# A nanobody against the strands and loops of an ImmA/IrrE peptidase

On a bacterial ImmA/IrrE family metallo-endopeptidase, a set of strands presented aliphatic and aromatic side chains, bordered by loops carrying charged ones. A nanobody was modelled over this surface and altered step by step, each time starting from the best design so far, called the reference. All structures and outcomes here came from computer prediction, and no binding was measured.

Target sequence: MDPIRRPPDLLVSAKQFLAWDRFPDLAIQLIRLDRPVGYFFPQGNAHPTVLLFYTDDRVREALFLLFHEVGHYLDEDTPAGSADPDLEAEQRAWRTGKELLAEFCEKEGLPLEWLSAYEDFARASLETYREKMR

Starting nanobody: QVQLQESGGGLVQAGGSLRLSCAASGSISSDAFMGWYRQAPGKQREFVAISSGGSTAYAGSVKGRFTISRDNAKNTVYLQMNSLEPEDTAVYYCNVLQGLRGYWGQGTQVTVSA

The two are predicted to dock like this:
């Protein structure tokens, strides 16, 4: 693979919207790999960071994960260095991410059905989480 | 409930090599992301290398010098670091991403002297 290829324009625009325009202390790293996955790690006094792994053929799913992880960054109830997120924290992150995604979709002229798709994706993720906790 | 233990850090002269190891306890899927990150003083934690399934990715600053490899039978990931430079000095962290959870090790210090 060629790791120097530029990320998809949609993800670059979302990074600019989230980090440069809204949350200047947040670092967002876009890393091409074999499937989409997002991760947020708070650092005590270091810069908070979202890592977003993506593939060129699943860009919308990566976008949804990006907004979810920024939801964790904004969650006042998430302790620094948390290793054990709970179901309520995941629910809050998905809700906050949806609010930001709605603003981004309006700004970019993206279809309203993307918000419905985000909700479906969040529901599936939460159901998988509930099954692992049983 | 994955616990990670890094080893192999230390002091090395520029141009030298080190091999980091990270052993994971617990059940790790072969398609989990296992990788290496680093944090220099006063800087944010940055991506170094990752392995998932048969795929790997590297930060541009280490490509060609560092090699990640993985032994699924031992639940262990390795980082072979060659041609080390003083700018590689950092605490190196092992990370596992599986499902919705991320697990971090305590970190191992790598110091590269001129």
């Amino acid at each position: 693979m060629d790791p120097i290829r530029r990320p998809p324009d949609l993800l670059v625009s979302a990074k600019q919207f989230l980090a440069w325009d809204r949350f200047p202390d947040l670092a967002i790293q876009l890393i091409r790999l074999d499937r989409p996955v997002g991760y947020f790690f708070p650092q005590g006094n270091a810069h908070p960071t979202v890592l977003l792994f993506y593939t060129d053929d699943r860009v919308r799913e990566a976008l949804f994960l990006l907004f979810h992880e920024v939801g964790h960054y904004l969650d006042e109830d998430t302790p620094a260095g948390s290793a054990d997120p709970d179901l309520e924290a995941e629910q809050r992150a998905w809700r906050t991410g949806k609010e930001l995604l709605a603003e981004f979709c309006e700004k970019e002229g993206l279809p309203l059905e993307w918000l419905s798709a985000y909700e479906d994706f969040a529901r599936a993720s939460l159901e998988t989480y509930r099954e692992k906790m049983r | 409930q994955v616990q990670l233990q890094e080893s192999g850090g230390g002091l090395v002269q520029a141009g030298g090599s080190l091999r980091l190891s990270c052993a994971a306890s617990g059940s790790i899927s072969s398609d989990a992301f296992m990788g290496w990150y680093r944090q220099a003083p006063g800087k944010q934690r940055e991506f170094v290398a990752i392995s998932s399934g048969g795929s790997t990715a590297y930060a541009g600053s280490v490509k060609g010098r560092f090699t990640i490899s993985r032994d699924n039978a031992k639940n262990t990931v390795y980082l072979q670091m060659n041609s080390l430079e003083p700018e590689d000095t950092a605490v190196y962290y092992c990370n596992v991403l599986q499902g919705l959870r991320g697990y971090w090790g305590q970190g191992t210090q790598v110091t590269v002297s001129a």

Residues were numbered sequentially along each chain, without an antibody scheme. The nanobody used both its framework and its variable loops, CDR1, CDR2 and CDR3, to meet the target.

## Across the CDR loops

The first step combined Phe33Pro in CDR1, Ile50His in CDR2 and Leu100Val in CDR3, and predicted affinity fell. Phe33 had rested on the target's Leu33, Arg35 and Val37, Ile50 on its Leu33 and Phe53, and Leu100 on its Tyr129. The variant could not be placed reliably, perhaps because proline and a polar histidine covered that greasy patch poorly.

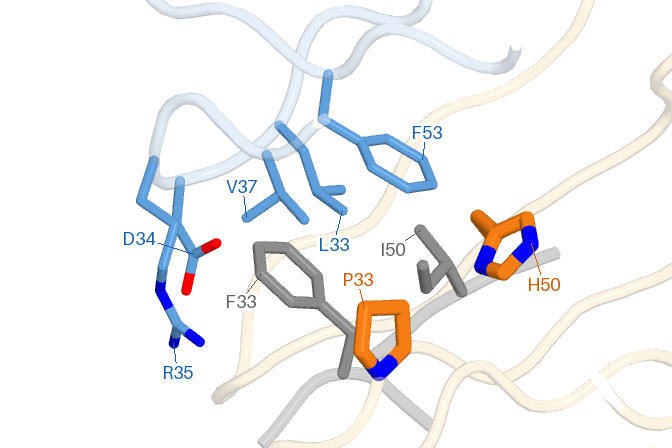
Phe33Pro and Ile50His near target Leu33, Val37 and Phe53, with old side chains gray, new ones orange and target residues blue. Each close-up shows one of several predicted models, with close polar atoms joined by dashes; the description keeps to bonds found in a majority of the models.

Asp31Gly in CDR1, Ile50Lys in CDR2 and Gly102Phe in CDR3 together made a poorer predicted binder. Asp31 had formed a backbone hydrogen bond with target Arg35, and Gly102 had grazed target Tyr39. No dependable pose emerged. Burying lysine's charge against target Leu33 and Phe53 was one plausible cost.

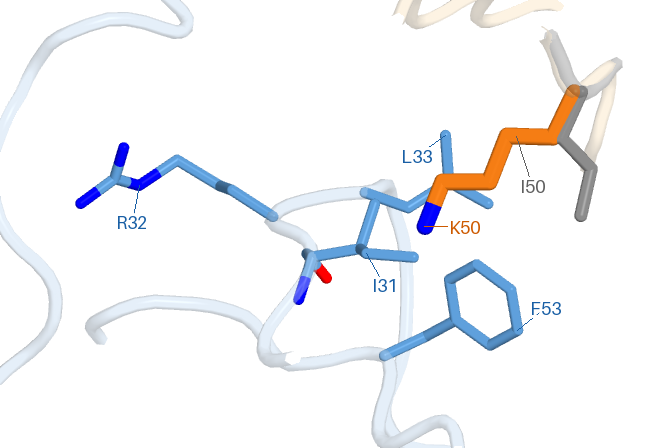
Ile50Lys, overlaid on the earlier pose, beside target Ile31, Leu33 and Phe53.

With Asp31Arg plus the CDR3 swaps Gly99Ser and Arg101Thr, predicted affinity decreased. Gly99 had lain at the edge of target Lys132, while Arg101 had made a salt bridge with target Asp84. Threonine could not supply that charge, though the uncertain pose and accompanying swaps left the cause open.

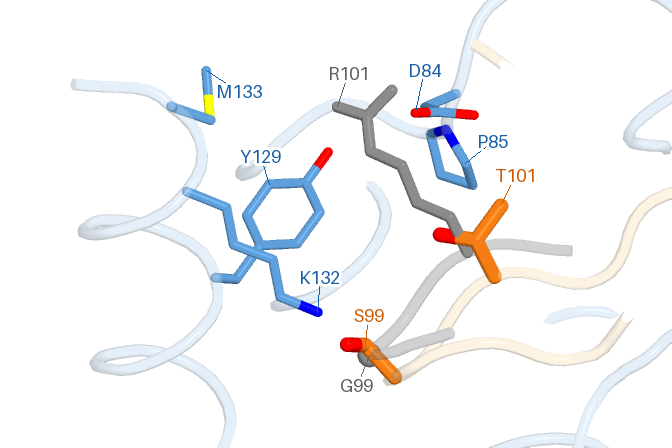
Arg101Thr and Gly99Ser with target Asp84, Tyr129 and Lys132.

Thr56Trp in CDR2, with Leu100Gly and Arg101Lys in CDR3, gave a better predicted binder, which replaced the starting design as the reference. Trp56 only brushed target Leu33, as threonine had. Gly100 gave up leucine's packing on target Tyr129 and skimmed Ala83, and Lys101 leaned on target Asp84 without the salt bridge.

Elsewhere, framework Phe47 gained a backbone hydrogen bond to target Gln29, while the binder's Ser55 and Lys63 eased away from target Asp34 and Pro3, respectively. These mixed changes did not clearly explain the gain.

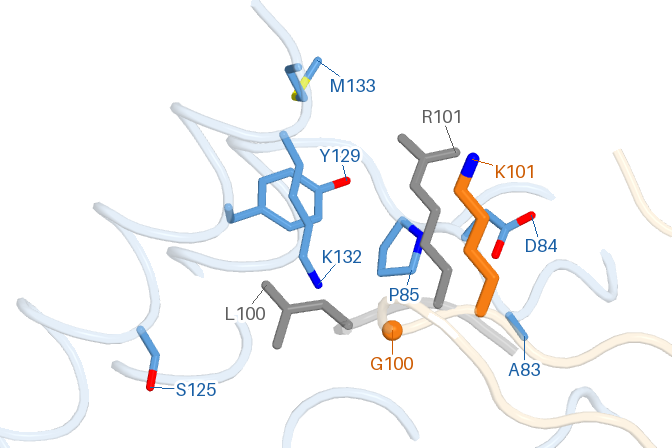
Arg101Lys and Leu100Gly near target Ala83, Asp84 and Tyr129.

## CDR2 and the neighbouring hydrophobic patch

Ala57Ile, alone in CDR2, was expected to hurt badly. Alanine had sat just within reach of target Ile31, Arg32 and Leu33, and with isoleucine the nanobody had no convincing placement. There was probably too little room for a branched side chain.

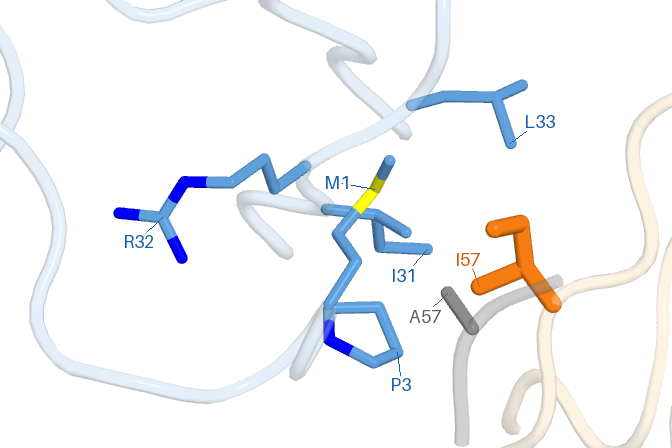
Ala57Ile beside target Ile31, Arg32 and Leu33.

The next step joined Ser55Pro in CDR2 to Leu97Gly and Gly99Thr in CDR3, and predicted affinity fell sharply. Leu97 had lain against the target's aromatic Tyr39 and Phe53, and Ser55 had lightly touched its Leu33 and Asp34. The pose became uncertain. Glycine may have left a hydrophobic gap, or proline may have distorted CDR2.

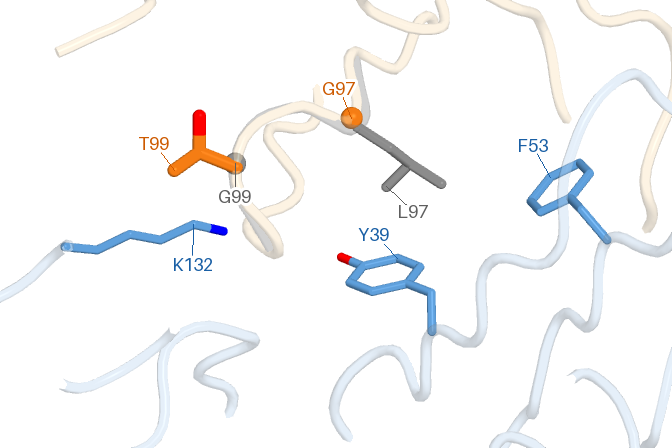
Leu97Gly and Gly99Thr, overlaid on the earlier pose, with target Tyr39, Phe53 and Lys132.

Ser55Leu by itself left the nanobody far less likely to bind, by the model. Serine's light contact with target Leu33 and Asp34 gave way to an unreliable pose, suggesting that a bulky, greasy group fitted badly beside the acidic aspartate.

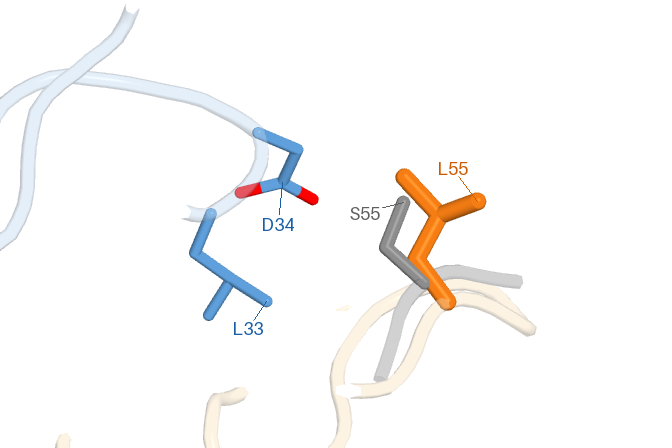
Ser55Leu, overlaid on the earlier pose, next to target Leu33 and Asp34.

Phe33Tyr, Ser55Ala and the CDR3 swap Asn95Gly produced a poorer predicted binder. Phe33 had by now been touching target Leu33, Arg35, Val37 and Phe53; tyrosine lost Val37 and added a hydrogen bond to target Asp34. Ala55 settled against target Leu33 and Asp34, Leu97 reached target Phe41, and position 95 had no lasting contact before or after.

However, the binder's Asp31 lost its backbone bond to target Arg35, and CDR2's Ser52 lost both its bond to target Asp34 and its packing on Leu33. The new tyrosine hydroxyl may have disturbed this network, although no step tested it alone.

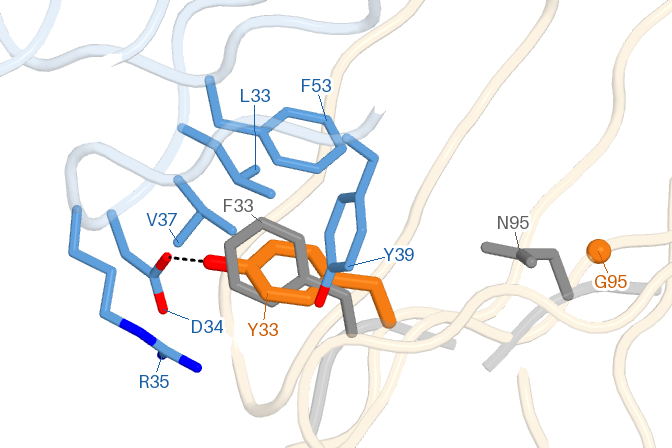
Phe33Tyr and Asn95Gly with target Leu33, Asp34, Arg35, Val37 and Phe53.

## The loops around target Asp84 and Leu33

Predicted affinity rose with Lys101His in CDR3, and the swap was carried forward. Lysine had simply rested against target Asp84, whereas histidine also hydrogen-bonded to it. The shorter, stiffer side chain probably held a donor in a better position for the carboxylate. The binder's Ser55 also regained its packing on target Asp34.

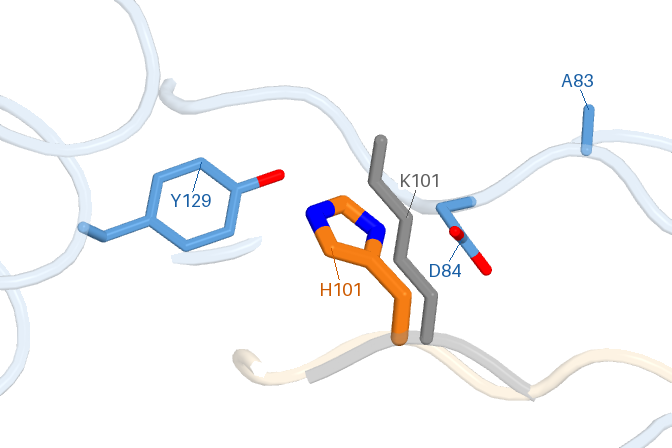
Lys101His near target Ala83, Asp84 and Tyr129.

Combining Phe33Pro, Ser55Asn and Gly102Ser made a much poorer predicted binder. The swaps removed the ring covering target Leu33, Arg35, Val37 and Phe53, and enlarged the residues beside target Asp34 and Tyr39. With no trustworthy pose, their effects could not be separated.

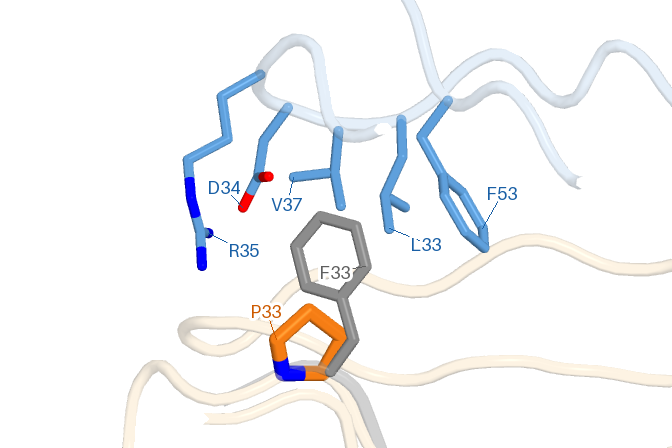
Phe33Pro, overlaid on the earlier pose, among target Leu33, Arg35, Val37 and Phe53.

Phe33Ile in CDR1 was expected to help, and it joined the reference. Isoleucine met the same target residues as phenylalanine: Leu33, Arg35, Val37 and Phe53. The contacts therefore did not explain the gain, though a compact hydrophobic side chain may have fitted the patch more comfortably.

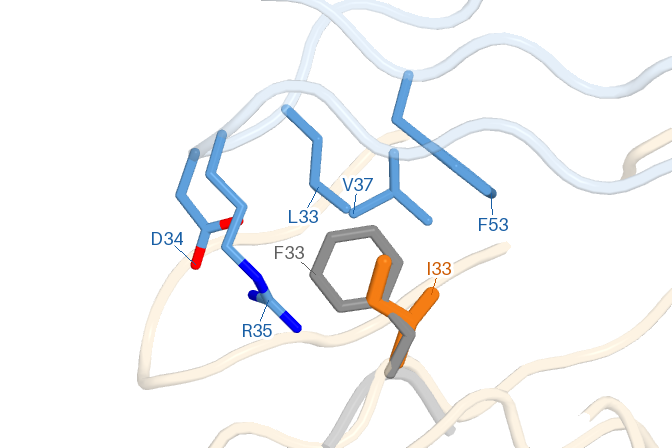
Phe33Ile against target Leu33, Arg35, Val37 and Phe53.

## Along the edges of CDR2 and CDR3

When Ser52Asp in CDR2 came with Leu97Tyr and Gly102Ala in CDR3, predicted affinity decreased steeply. Ser52 had hydrogen-bonded to target Asp34 and Arg35, and the variant found no secure placement. The new aspartate may have repelled Asp34, while the larger CDR3 residues may have crowded target Tyr39.

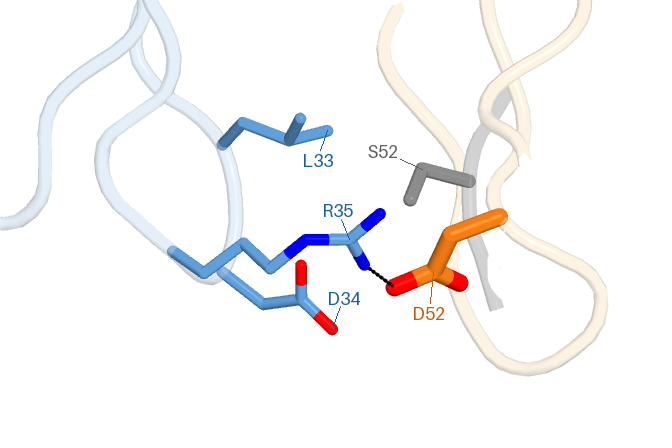
Ser52Asp beside target Leu33, Asp34 and Arg35.

On its own, Gly102Ser made binding far less likely in the model. Serine packed against target Tyr39 and hydrogen-bonded to it, where glycine had hardly made contact. But framework Trp104 lost its own hydrogen bond and packing with that tyrosine. The new contact apparently displaced a more valuable one.

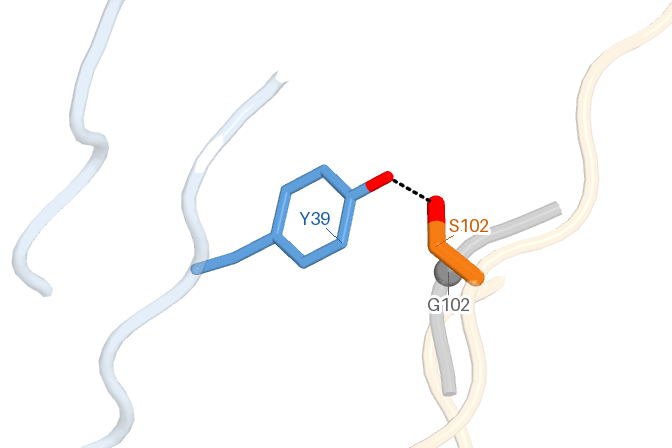
Gly102Ser next to target Tyr39.

Ala57Ser in CDR2 left predicted affinity about the same, so the reference kept alanine. Serine turned a glancing contact into a hydrogen bond with the backbone of target Arg32. It seemed small enough to fit where isoleucine had not, but the bond may only have repaid the cost of taking its hydroxyl out of water.

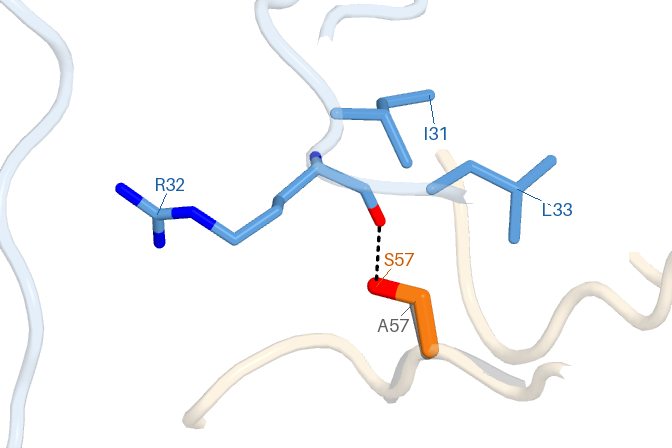
Ala57Ser with target Ile31, Arg32 and Leu33.

Gly53Asp and Ser55His in CDR2, together with Leu97Thr, were expected to hurt greatly. Gly53 and Ser55 had both bordered target Asp34, so the swaps brought negative charge and bulk toward an acidic residue. Threonine also offered less hydrophobic surface to target Tyr39 and Phe53. Any of these could have accounted for the poorly defined pose.

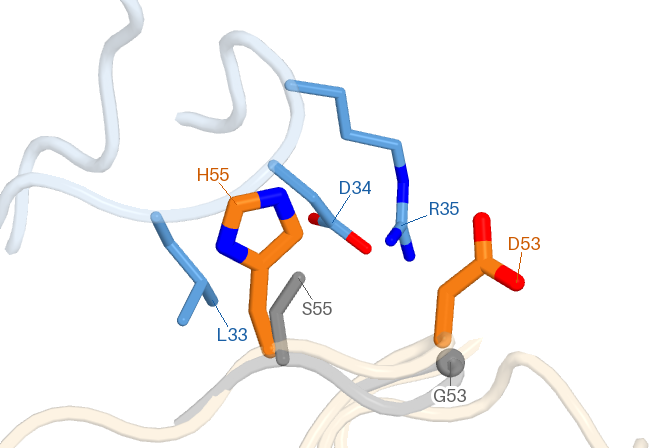
Ser55His and Gly53Asp, overlaid on the earlier pose, near target Leu33, Asp34 and Arg35.

The single swap Ser52Phe yielded a far poorer predicted binder. Serine had nestled against target Leu33 while bonding to Asp34 and Arg35, and the variant could not be positioned with confidence. A large ring with no hydroxyl probably suited neither the space nor those polar partners.

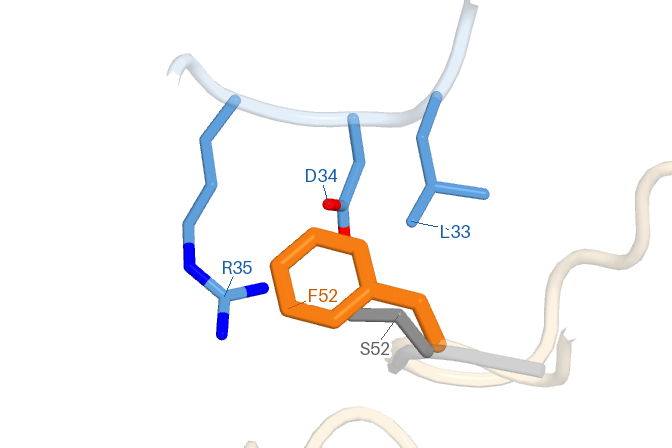
Ser52Phe, overlaid on the earlier pose, with target Leu33, Asp34 and Arg35.

His101Arg restored the original CDR3 residue, and predicted affinity held roughly steady, so histidine stayed. A salt bridge to target Asp84 replaced histidine's hydrogen bond and packing. These appeared to be comparable ways of engaging the carboxylate.

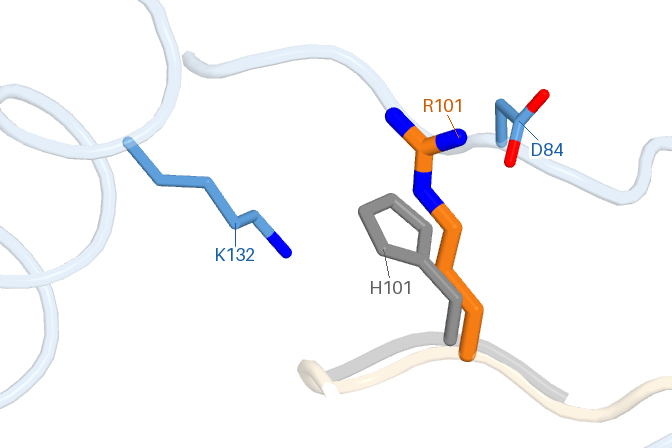
His101Arg near target Asp84 and Lys132.

## The whole interface

The best design carried Phe33Ile, Thr56Trp, Leu100Gly and Arg101His, the last reached by way of lysine. It was a far better predicted binder than the starting nanobody, with a confidently modelled interface.

Final nanobody: QVQLQESGGGLVQAGGSLRLSCAASGSISSDAIMGWYRQAPGKQREFVAISSGGSWAYAGSVKGRFTISRDNAKNTVYLQMNSLEPEDTAVYYCNVLQGGHGYWGQGTQVTVSA

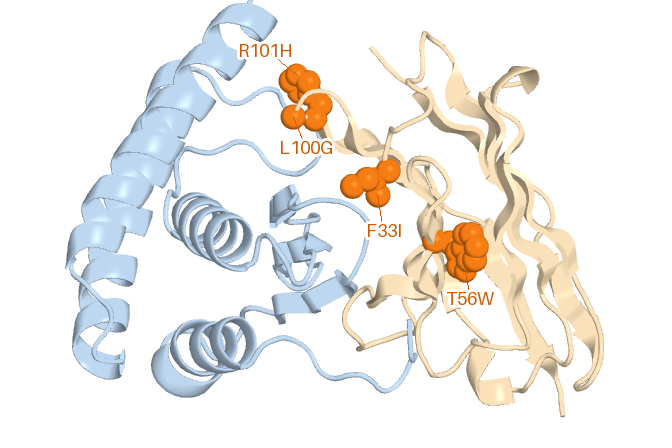
The final complex, with the target pale blue, the binder pale orange and side chains that differ from the start as orange spheres.

The predictions favored hydrophobic cover over the target's Leu33, Val37, Tyr39 and Phe53, supplied by the binder's Ile33, Ile50 and Leu97, although positions 50 and 97 were only changed alongside others. The unaltered framework extended that cover, with Tyr37 on target Leu51, Phe47 on target Ile31, and Trp104 on target Tyr39 and Phe41.

Around this core, the model preferred well-placed polar groups: Ser52 bonding to target Asp34 and Arg35, and histidine or arginine at binder position 101 facing target Asp84. It also favored keeping several binder residues small, with serine at 55, alanine or serine at 57, and glycine at 102. The clearest things to avoid, by these predictions, were bulky side chains at 52, 55 and 57, and new hydrogen bonds that came at the expense of established contacts.